The target is a STAS domain-containing protein from Sporomusaceae, and the sequence used here may be one domain of it. STAS domains are small folds found in bacterial signalling proteins and in anion transporters. The binder is an antibody Fv, with one heavy and one light variable domain. Its residues are numbered sequentially along each chain, not by an antibody scheme.

Target sequence: MSILVKSDFEQVHINIGGDVCQEHIEFLKNKMLDHLQYGYRRIVLNLNAVGSCHAHALAMLSYVQYRMLTCDGELIIEDEQGIMEELVQA

Starting design: VH: EVKLEESGGGLVQPGGSMKLSCVASGFFLGDAVMNWVRQSPEKGLDWVAEILNEDDNYVTHYAESVKGRFTISRDDSKNSVYLQMNNLRPEDTGIYYCTPSFLMHGYWGQGTLVTVSA VL: DVVMTQTPLSLPVSLGDQASISCRSSQSLLHSNGNTYLHWFLQKPGQSPKLLIYKVSNRFSGVPERFSGSGSGTDFTLKISRVEAEDLGVYFCSQELPRRWTFGGGTKLEIK

Folding the sequences together gives this model.
């Protein structure tokens, strides 16, 4: 798994490449929650370069979205390949 | 495959107690915010309780109609959620579902029927 | 709590008809982030509820294109362009704000 984080004045962009394995889930969760804690209210998670994603990612992303919404923020998932939809149906 | 299986329902007299279980598979329950929702002919779908995950210190919230009588809990090592129901009333009768919040609202179990009748 | 009111309670149709179901909320569902967390579920006889539409207008995986959702603020509509036999059942709307998930009373779609 590769990760590139860029922030601008309004939001954080997190670009993920390769495979998201089970051992990466806690790290990704904490990375996003740390940005929320720092004060960001928009997180753009780009999964377009992800080859495969472990099923545990679904519950983790659902929780991060919950946390963002309770702080009047948003997690935006960019997923042109439909990796998250494949997890839903797997 | 994401799957939720509720159990523990049955017939009970008013004032009685019952414990429901929900076993999850196909996802890590430990990251999820989990709910119990019930359904009856009279009230339709009626949210009962939620339990947050470890990152939120397992905080719980309850519908006013069950507060003080019901306790939601979880055991992430067993991928399970529970609902302890005390001092049951006829209006608690219904099919009880467990379901995750937000992105996972598409996942409901088959439900377990609770009947509270004299 | 946000009260969700559905009309009609019963909607008799012929197969192939268009169907339209209304859902109104007691307060605006527009979130400060610009989204509206209004969802639609279908419960077929003998089954648990199944997610149909999320966030007003997004079809869940596997949901046919004949289903469409629309609306904003407090007024929302689910439309079925050509009712098929598999569409029969009870439709529920719901709103989700943190901690207080509430549901409409349901609309039964049935054959005349």
């Amino acid at each position: 798994m590769s990760i590139l984080v860029k922030s601008d004045f309004e939001q954080v962009h997190i670009n993920i490449g390769g495979d998201v394995c089970q051992e990466h889930i806690e790290f990704l969760k904490n990375k996003m929650l740390d940005h929320l804690q720092y004060g960001y209210r928009r997180i753009v998670l780009n999964l377009n370069a992800v080859g495969s994603c472990h099923a545990h990612a679904l519950a983790m992303l659902s929780y991060v979205q919950y946390r963002m919404l309770t702080c009047d923020g948003e997690l935006i998932i960019e997923d042109e390949q439909g990796i998250m939809e494949e997890l839903v149906q797997a | 495959e994401v799957k939720l299986e509720e159990s523990g329902g049955g017939l009970v007299q008013p004032g009685g107690s019952m414990k429901l279980s929900c076993v999850a598979s196909g996802f890590f329950l430990g990251d999820a915010v989990m709910n119990w929702v019930r359904q009856s002919p009279e009230k339709g779908l009626d949210w009962v309780a939620e339990i947050l995950n470890e990152d939120d210190n397992y905080v719980t919230h309850y519908a006013e109609s069950v507060k003080g009588r019901f306790t939601i809990s979880r055991d992430d090592s067993k991928n399970s959620v529970y609902l302890q129901m005390n001092n049951l009333r006829p209006e608690d009768t219904g099919i009880y579902y467990c379901t995750p919040s937000f992105l996972m609202h598409g996942y409901w179990g088959q439900g377990t029927l609770v009947t509270v009748s004299a | 709590d946000v009260v969700m009111t559905q009309t009609p309670l019963s909607l008799p149709v012929s197969l192939g008809d268009q169907a339209s179901i209304s859902c109104r909320s007691s307060q605006s569902l527009l979130h400060s982030n610009g989204n509206t967390y209004l969802h639609w579920f279908l419960q077929k006889p003998g089954q648990s509820p199944k997610l149909l539409i999320y966030k007003v207008s997004n079809r869940f995986s596997g949901v046919p294109e004949r289903f469409s959702g629309s609306g904003s603020g407090t007024d929302f509509t689910l439309k079925i362009s050509r009712v098929e036999a598999e569409d029969l059942g009870v439709y529920f709307c719901s709103q989700e704000l943190p901690r207080r998930w509430t549901f409409g009373g349901g609309t039964k779609l049935e054959i005349k």

The site is largely helical. One helix contributes Ile25, Glu26, Lys29 and Leu33. A longer one runs from His56 to Thr70, with Tyr63 and Tyr66 offering aromatic surface, and a third supplies Met84 to Gln89. Beside them lies a more polar edge with Arg41, Arg42, Asp72, Gly73 and Glu74. In the starting design the heavy chain covers most of the helical surface, while the light chain reaches the polar edge and the end of the long helix.

All structures are modelled, and every effect on binding is a computed judgement drawn from how a structure prediction model scored the interface; nothing here is measured. Each variant is compared with the best design so far, which at first is the starting design.

## Variant 1: heavy D31Y, heavy Y107F, light N33H

Against the starting design, the variant carrying D31Y and Y107F in the heavy chain and N33H in the light chain is predicted to be far better, and it becomes the best design so far. Heavy Asp31 pairs with target Lys29 but sits close to the like-charged Glu26. Tyr31 instead hydrogen-bonds to Glu26 and packs across Ile25, Lys29, His56, Ala59 and Met60. Heavy Phe107 gives up a hydrogen bond to the backbone of Val88 and adds packing on Leu58; light His33 reaches Arg42 as well as Gly73 and Glu74. Relief of the charge clash at position 31 probably contributes, though the three edits are not separated.

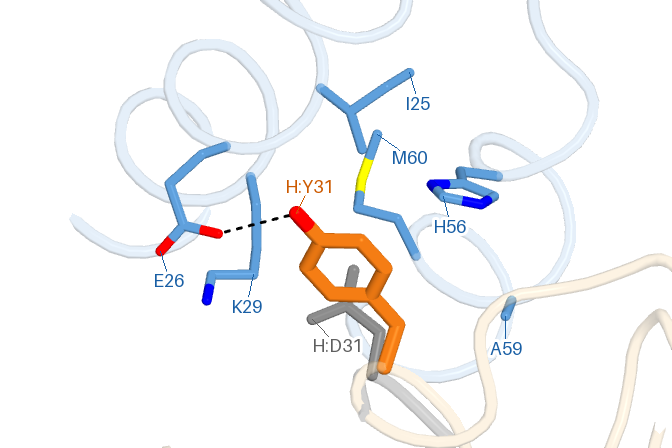
Heavy D31Y, with the old side chain in gray, the new one in orange and target residues Ile25, Glu26, Lys29, His56, Ala59 and Met60 in blue. These views use one predicted model apiece and draw its polar contacts as dashes; some don't hold up in repeat predictions, and the text doesn't count them.

## Variant 2: heavy N53S

The heavy N53S change hurts predicted binding, so the edit is dropped. Asn53 packs on target Tyr63, and Ser53 still does. The shorter side chain probably offers the ring less surface. Elsewhere, heavy Asp55 now lies close to Glu26, an unfavourable pairing of like charges, and light Ser32 loses its hydrogen bond to Asp72.

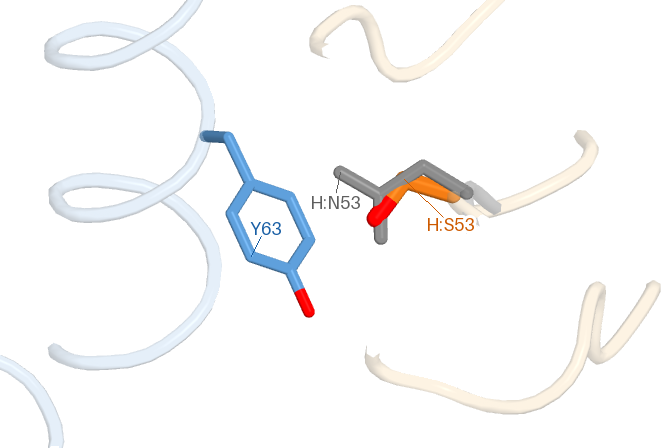
Heavy N53S beside target Tyr63.

## Variant 3: heavy L103S

There is reason to expect that heavy L103S makes binding to the target weaker, and the best design so far stands. Leu103 packs on target Leu61, Ser62, Gln65 and Ile77. Ser103 keeps only marginal contact with Ser62 and Gln65. A small polar side chain is likely a poor substitute for leucine against this partly greasy surface.

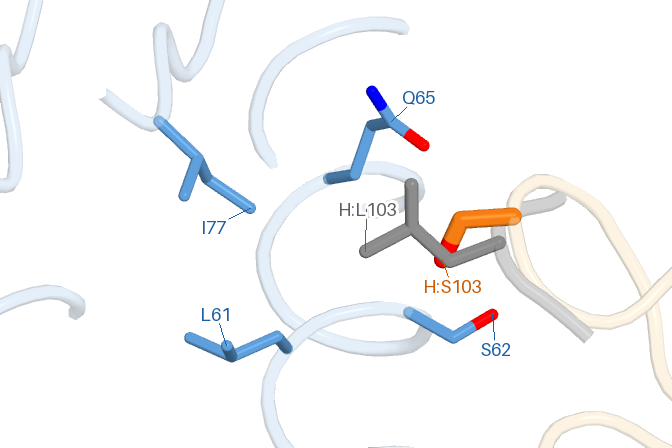
Heavy L103S, with target residues Leu61, Ser62, Gln65 and Ile77.

## Variant 4: heavy F28D, heavy F107Y, light H33N

Measured against the best design so far, the combination of heavy F28D, heavy F107Y and light H33N is predicted to be far worse, and it is not kept. The last two edits restore starting residues; F28D is new. Phe28 packs on target His56, Phe107 on Leu58 and Val88, and light His33 on Arg42, Gly73 and Glu74. The model finds no reliable placement for the variant, so its own contacts cannot be read. Losing aromatic surface at three positions may matter, but no single edit can be blamed.

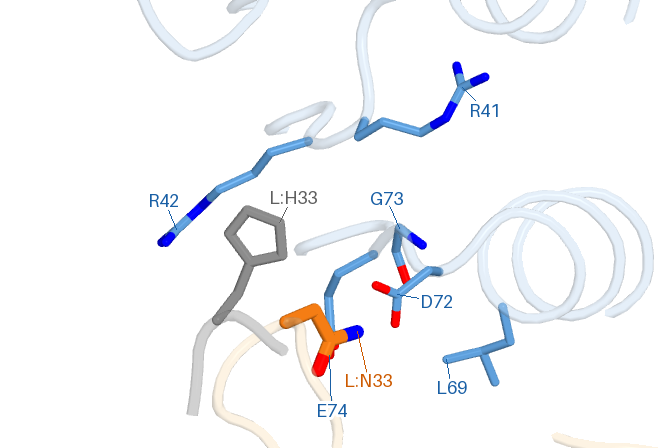
Light H33N laid onto the earlier design's pose, near target Arg41, Arg42, Leu69, Asp72, Gly73 and Glu74.

## Variant 5: heavy Y31N, heavy D56N, heavy M104W

The heavy-chain combination Y31N, D56N and M104W strongly hurts predicted binding and is set aside. Before the edits, Tyr31 spans Ile25 to Met60 and hydrogen-bonds to Glu26, Asp56 hydrogen-bonds to Tyr63, and Met104 packs on Leu58 and Ala59. The predicted pose is too uncertain to show what replaces them. Asparagine lacks the aromatic ring of Tyr31, a plausible part of the loss, but the edits are not isolated.

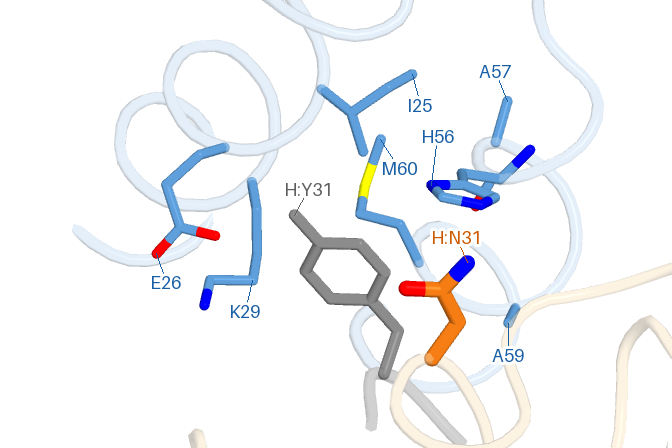
Heavy Y31N laid onto the earlier design's pose, near target Ile25, Glu26, Lys29, His56, Ala57, Ala59 and Met60.

## Variant 6: heavy D55E

There is reason to expect that heavy D55E makes binding to the target weaker; Asp55 therefore stays. Both acids form a salt bridge with target Lys29 and pack on Tyr63, but Glu55 also moves against Leu33. Charge alone evidently does not settle the prediction. The longer side chain may simply fit less well.

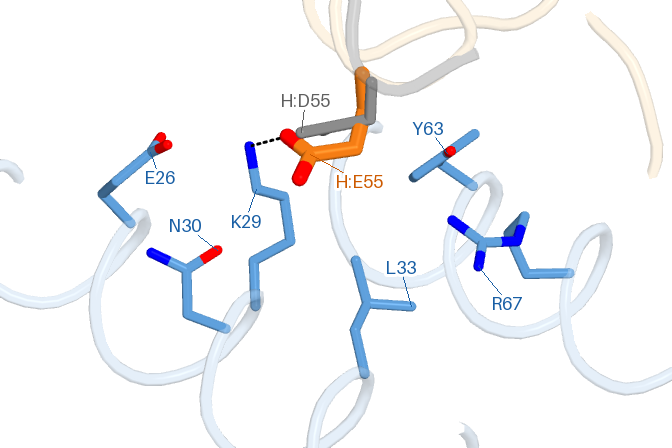
Heavy D55E, with target residues Glu26, Lys29, Asn30, Leu33, Tyr63 and Arg67.

## Variant 7: heavy Y31R, heavy V33I, heavy E50N

Relative to the best design so far, the variant with heavy Y31R, V33I and E50N is predicted to be far worse, and none of its edits is carried forward. Tyr31 holds its broad patch around Lys29, Val33 packs on Tyr63 and Tyr66, and Glu50 hydrogen-bonds to Tyr66. No dependable arrangement emerges for the new side chains. Arginine would bring positive charge towards Lys29, a likely handicap, although the other two edits may share in the loss.

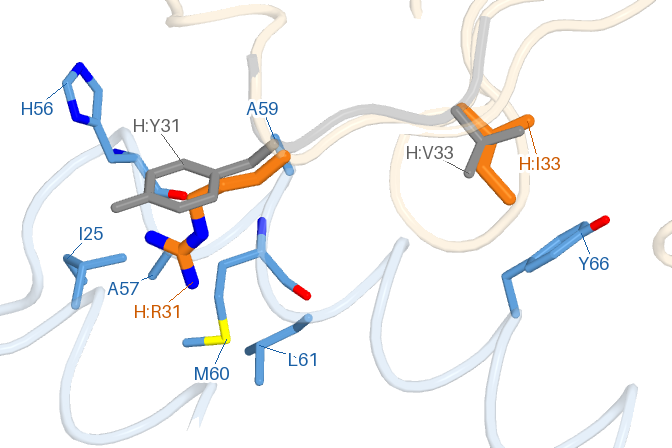
Heavy Y31R and V33I laid onto the earlier design's pose, near target Ile25, His56, Ala57, Ala59, Met60, Leu61 and Tyr66.

## Variant 8: heavy D55M, heavy D56I

The paired heavy-chain change D55M and D56I is strongly harmful to predicted binding, and both aspartates remain. Asp55 forms the salt bridge with target Lys29, and Asp56 hydrogen-bonds to Tyr63. Methionine and isoleucine can do neither through their side chains, which probably explains much of the loss. The model offers no settled pose against which to test this, and the two edits are not separated.

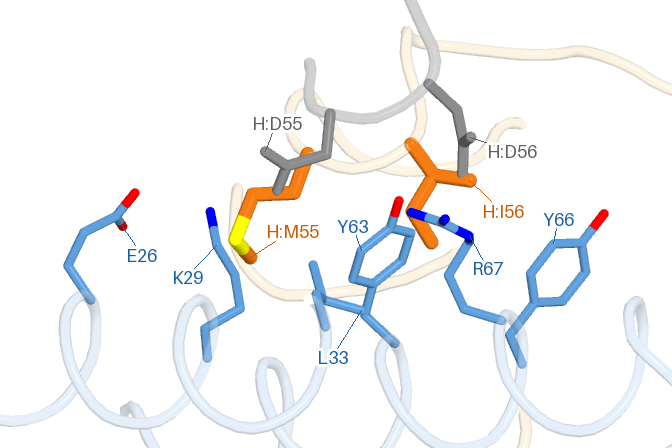
Heavy D55M and D56I laid onto the earlier design's pose, near target Glu26, Lys29, Leu33, Tyr63, Tyr66 and Arg67.

## Variant 9: heavy Y31K, heavy N53D

There is reason to expect that heavy Y31K with N53D makes binding to the target much weaker, so the best design so far is unchanged. Tyr31 gives way to a lysine that would approach target Lys29, and Asn53, which packs on Tyr63, becomes charged. The binding pose is left unresolved. Like charges at position 31 are a reasonable suspicion, not a demonstrated cause.

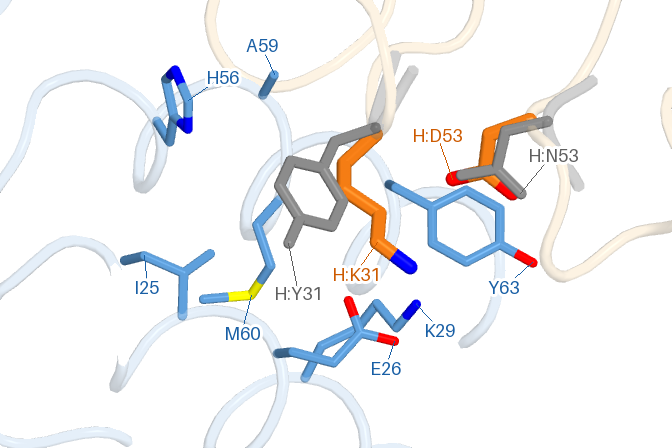
Heavy Y31K and N53D laid onto the earlier design's pose, near target Ile25, Glu26, Lys29, His56, Ala59, Met60 and Tyr63.

## Variant 10: heavy D55P, light P98R

Set beside the best design so far, the variant with heavy D55P and light P98R is predicted to be far worse, and it goes no further. Asp55 carries the salt bridge to target Lys29, which proline cannot make. Light Pro98 packs on Tyr66, Leu69 and Thr70, where arginine would introduce a large charged group. Either change could be costly; with no clear pose, their shares stay unknown.

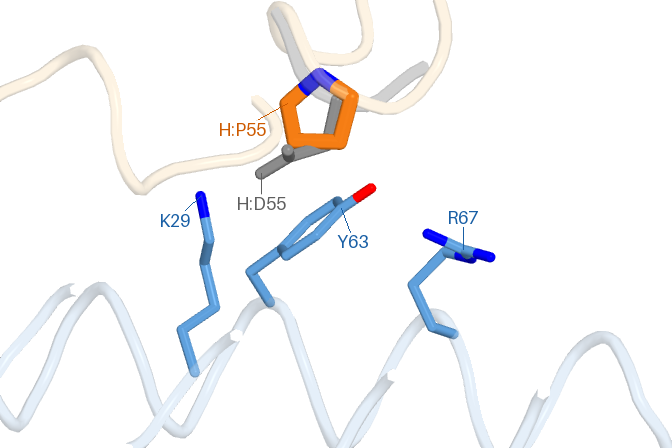
Heavy D55P, with target residues Lys29, Tyr63 and Arg67.

## Variant 11: heavy A32F, light H31N

The joint change of heavy A32F and light H31N greatly hurts predicted binding and is rejected. Heavy Ala32 only grazes target Ala59, whereas light His31 packs on Leu69 and Asp72. The much larger phenylalanine may be hard to accommodate, but the variant's pose is not trustworthy, and the contacts do not say which edit does the damage.

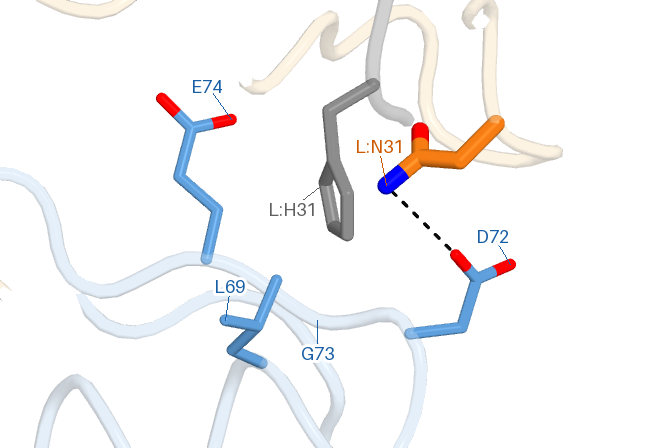
Light H31N, with target residues Leu69, Asp72, Gly73 and Glu74.

## Variant 12: heavy Y31K, heavy F102L, light S32E

There is reason to expect that heavy Y31K and F102L with light S32E make binding to the target weaker, and the previous residues are kept. This time the pose can be read. Lys31 gains a salt bridge with Glu26 but lies near the like-charged Lys29 and loses Ile25 and His56. Leu102 still packs on Tyr66 and Leu69. Light Glu32 has little contact with Asp72, where Ser32 makes hydrogen bonds. Unfavourable charge pairings at positions 31 and 32 may both contribute.

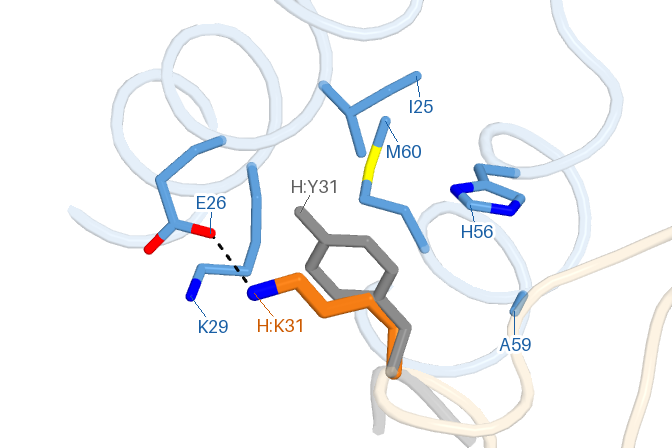
Heavy Y31K, with target residues Ile25, Glu26, Lys29, His56, Ala59 and Met60.

## Variant 13: heavy V33M, heavy N53M

Judged against the best design so far, heavy V33M with N53M is predicted to be worse, so neither edit is retained. Met33 still packs on target Tyr63 and Tyr66, and Met53 on Tyr63. The losses lie nearby: Glu50 no longer hydrogen-bonds to Tyr66, and Tyr31 leaves Lys29 and Met60. The bulkier methionines may disturb these neighbours.

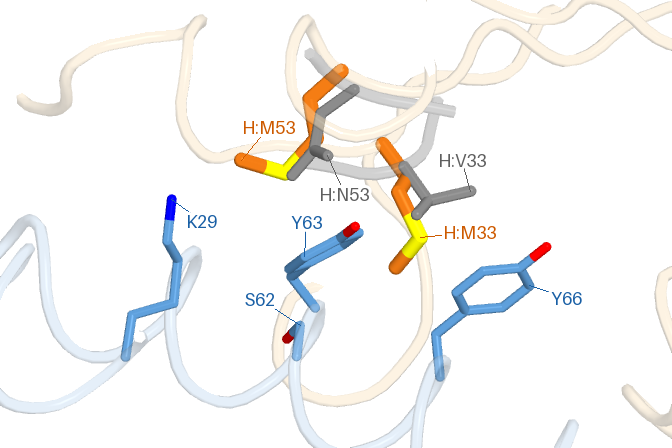
Heavy V33M and N53M, with target residues Lys29, Ser62, Tyr63 and Tyr66.

## Variant 14: heavy N53Q, heavy D56P, light S32N

The combined change of heavy N53Q and D56P with light S32N hurts predicted binding, leaving the best design so far in place. Gln53 still packs on target Tyr63, but Pro56 barely meets Tyr63 and Arg67, and light Asn32 loses the hydrogen bonds to Asp72. Proline cannot replace the side-chain hydrogen bond of Asp56, a likely but unisolated cost.

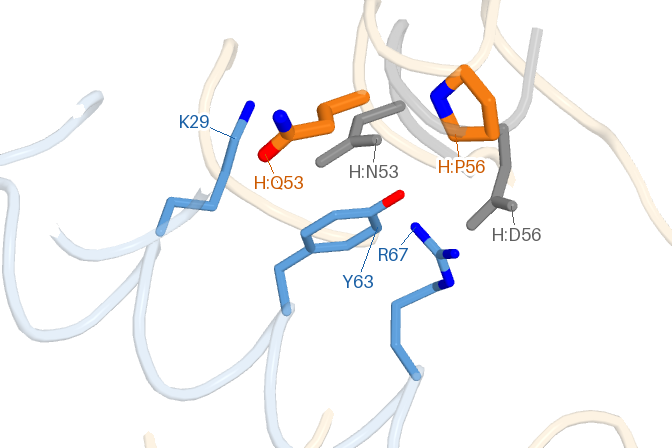
Heavy D56P and N53Q, with target residues Lys29, Tyr63 and Arg67.

## Variant 15: heavy S101D

There is reason to expect that heavy S101D makes binding to the target stronger, and the edit is carried forward. Asp101 keeps the hydrogen bond from its backbone to target Ser62. Phe102 gains packing on Ser62, while Leu103 loses it and light Ser32 loses its hydrogen bond to Asp72. These mixed changes do not explain the gain.

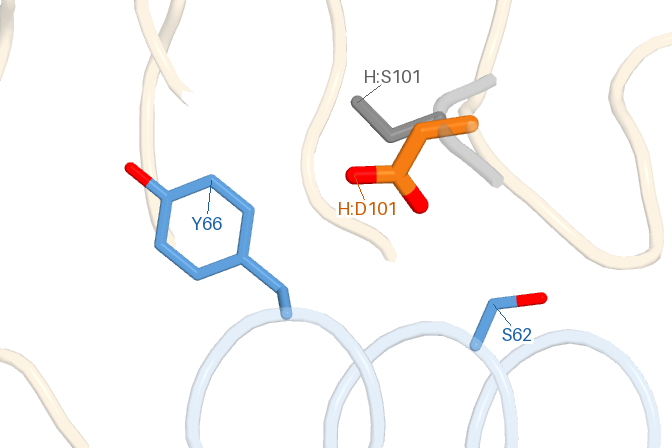
Heavy S101D, with target residues Ser62 and Tyr66.

## Variant 16: heavy F102S

Compared with the best design so far, now carrying Asp101, heavy F102S is predicted to be equivalent, and Phe102 is retained. Ser102 gives up packing on target Tyr66 and Leu69 but keeps Ser62 and Gln65. Asp101 now packs on Tyr66 and Leu103 on Ser62, so neighbouring residues may compensate for the lost ring.

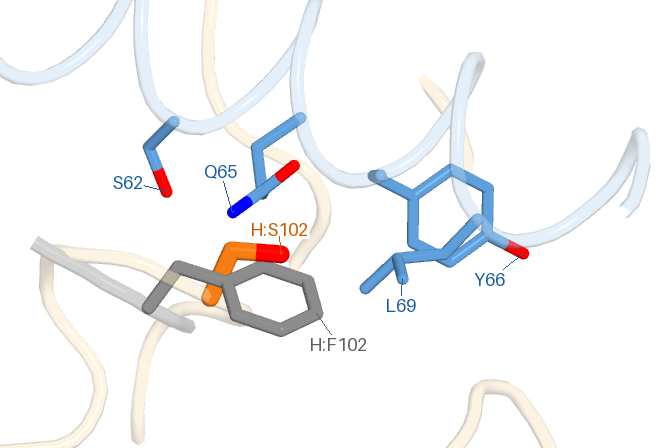
Heavy F102S, with target residues Ser62, Gln65, Tyr66 and Leu69.

## Variant 17: heavy L52E, heavy M104W

The heavy-chain pair L52E and M104W helps predicted binding, and the variant becomes the best design so far. Glu52 retains packing on target Tyr66 and adds a hydrogen bond to it. Trp104 exchanges Ala59 for Met84, Glu85 and Val88 while staying on Leu58. Heavy Glu1 and Val2 also form backbone hydrogen bonds with Ala90 and Val88. Tryptophan's larger surface probably suits the third helix, but the pair is not separated.

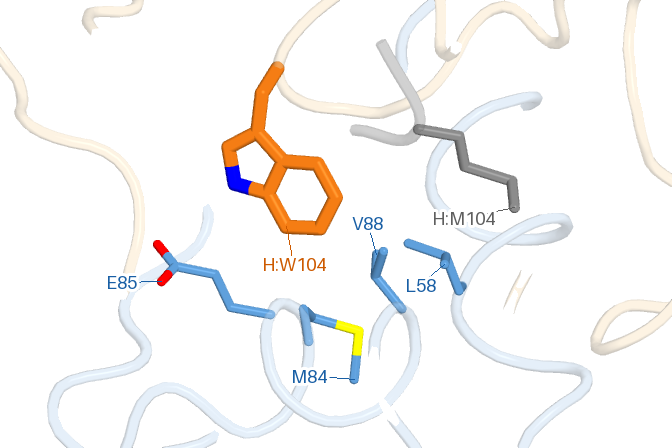
Heavy M104W, with the old binder laid onto the new pose and target residues Leu58, Met84, Glu85 and Val88.

## Variant 18: heavy F102S, heavy G106A, light H33N

There is reason to expect that heavy F102S and G106A with light H33N make binding to the target much weaker, and the edits are discarded. Phe102, now on target Leu58 and Ala59, becomes a serine that only brushes Ser62. Light Asn33 keeps Gly73 and Glu74 but loses Arg41, and heavy Val2 loses its contacts with Val88. F102S alone looks neutral before Trp104 is present, so its cost may depend on context; the combination leaves this open.

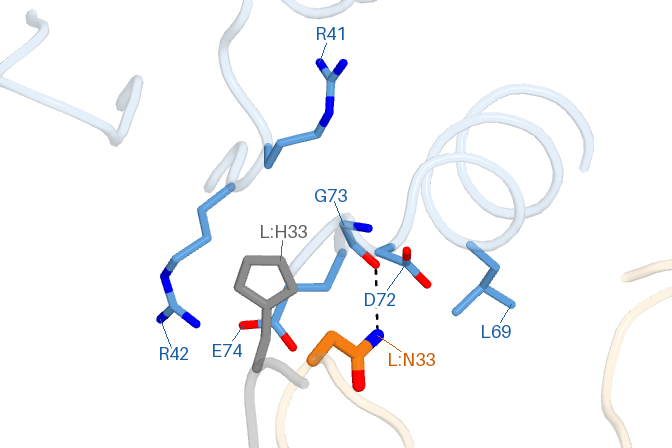
Light H33N, with target residues Arg41, Arg42, Leu69, Asp72, Gly73 and Glu74.

## What this target wants from a binder

The best design overall is variant 17, predicted to be far better than the start. It carries D31Y, L52E, S101D, M104W and Y107F in the heavy chain and N33H in the light chain.

Final design: VH: EVKLEESGGGLVQPGGSMKLSCVASGFFLGYAVMNWVRQSPEKGLDWVAEIENEDDNYVTHYAESVKGRFTISRDDSKNSVYLQMNNLRPEDTGIYYCTPDFLWHGFWGQGTLVTVSA VL: DVVMTQTPLSLPVSLGDQASISCRSSQSLLHSHGNTYLHWFLQKPGQSPKLLIYKVSNRFSGVPERFSGSGSGTDFTLKISRVEAEDLGVYFCSQELPRRWTFGGGTKLEIK

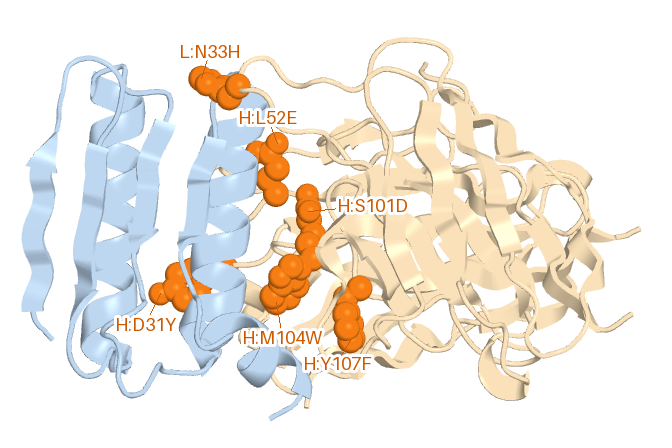
The whole final complex, with the target in pale blue, the binder in pale orange and the side chains that differ from the start as orange spheres.

The predictions favor a heavy chain that combines aromatic surface with well-placed acids. At position 31, tyrosine suits the patch between Glu26 and Lys29; asparagine, arginine and lysine all appear in weaker variants, though always alongside other edits. Position 55 wants aspartate facing Lys29, since even glutamate alone is predicted to be worse. Aspartate at 56, hydrogen-bonded to Tyr63, also looks worth keeping, but its replacements are never tested alone.

Position 103 needs a greasy side chain such as leucine for the long helix, and position 53 favors asparagine over the smaller serine. Tryptophan at 104 and glutamate at 52 are favored as a pair. Aspartate at 101 is favored by itself, for reasons the contacts leave unclear. Phenylalanine at 102 seems replaceable in one context and perhaps not in another.

On the light chain, histidine at 33 and a small serine at 32 suit the polar edge, with less certainty because their edits are always combined. The things to avoid are positive charge near Lys29, loss of the acids at 55 and 56, and small polar replacements where leucine meets the helix.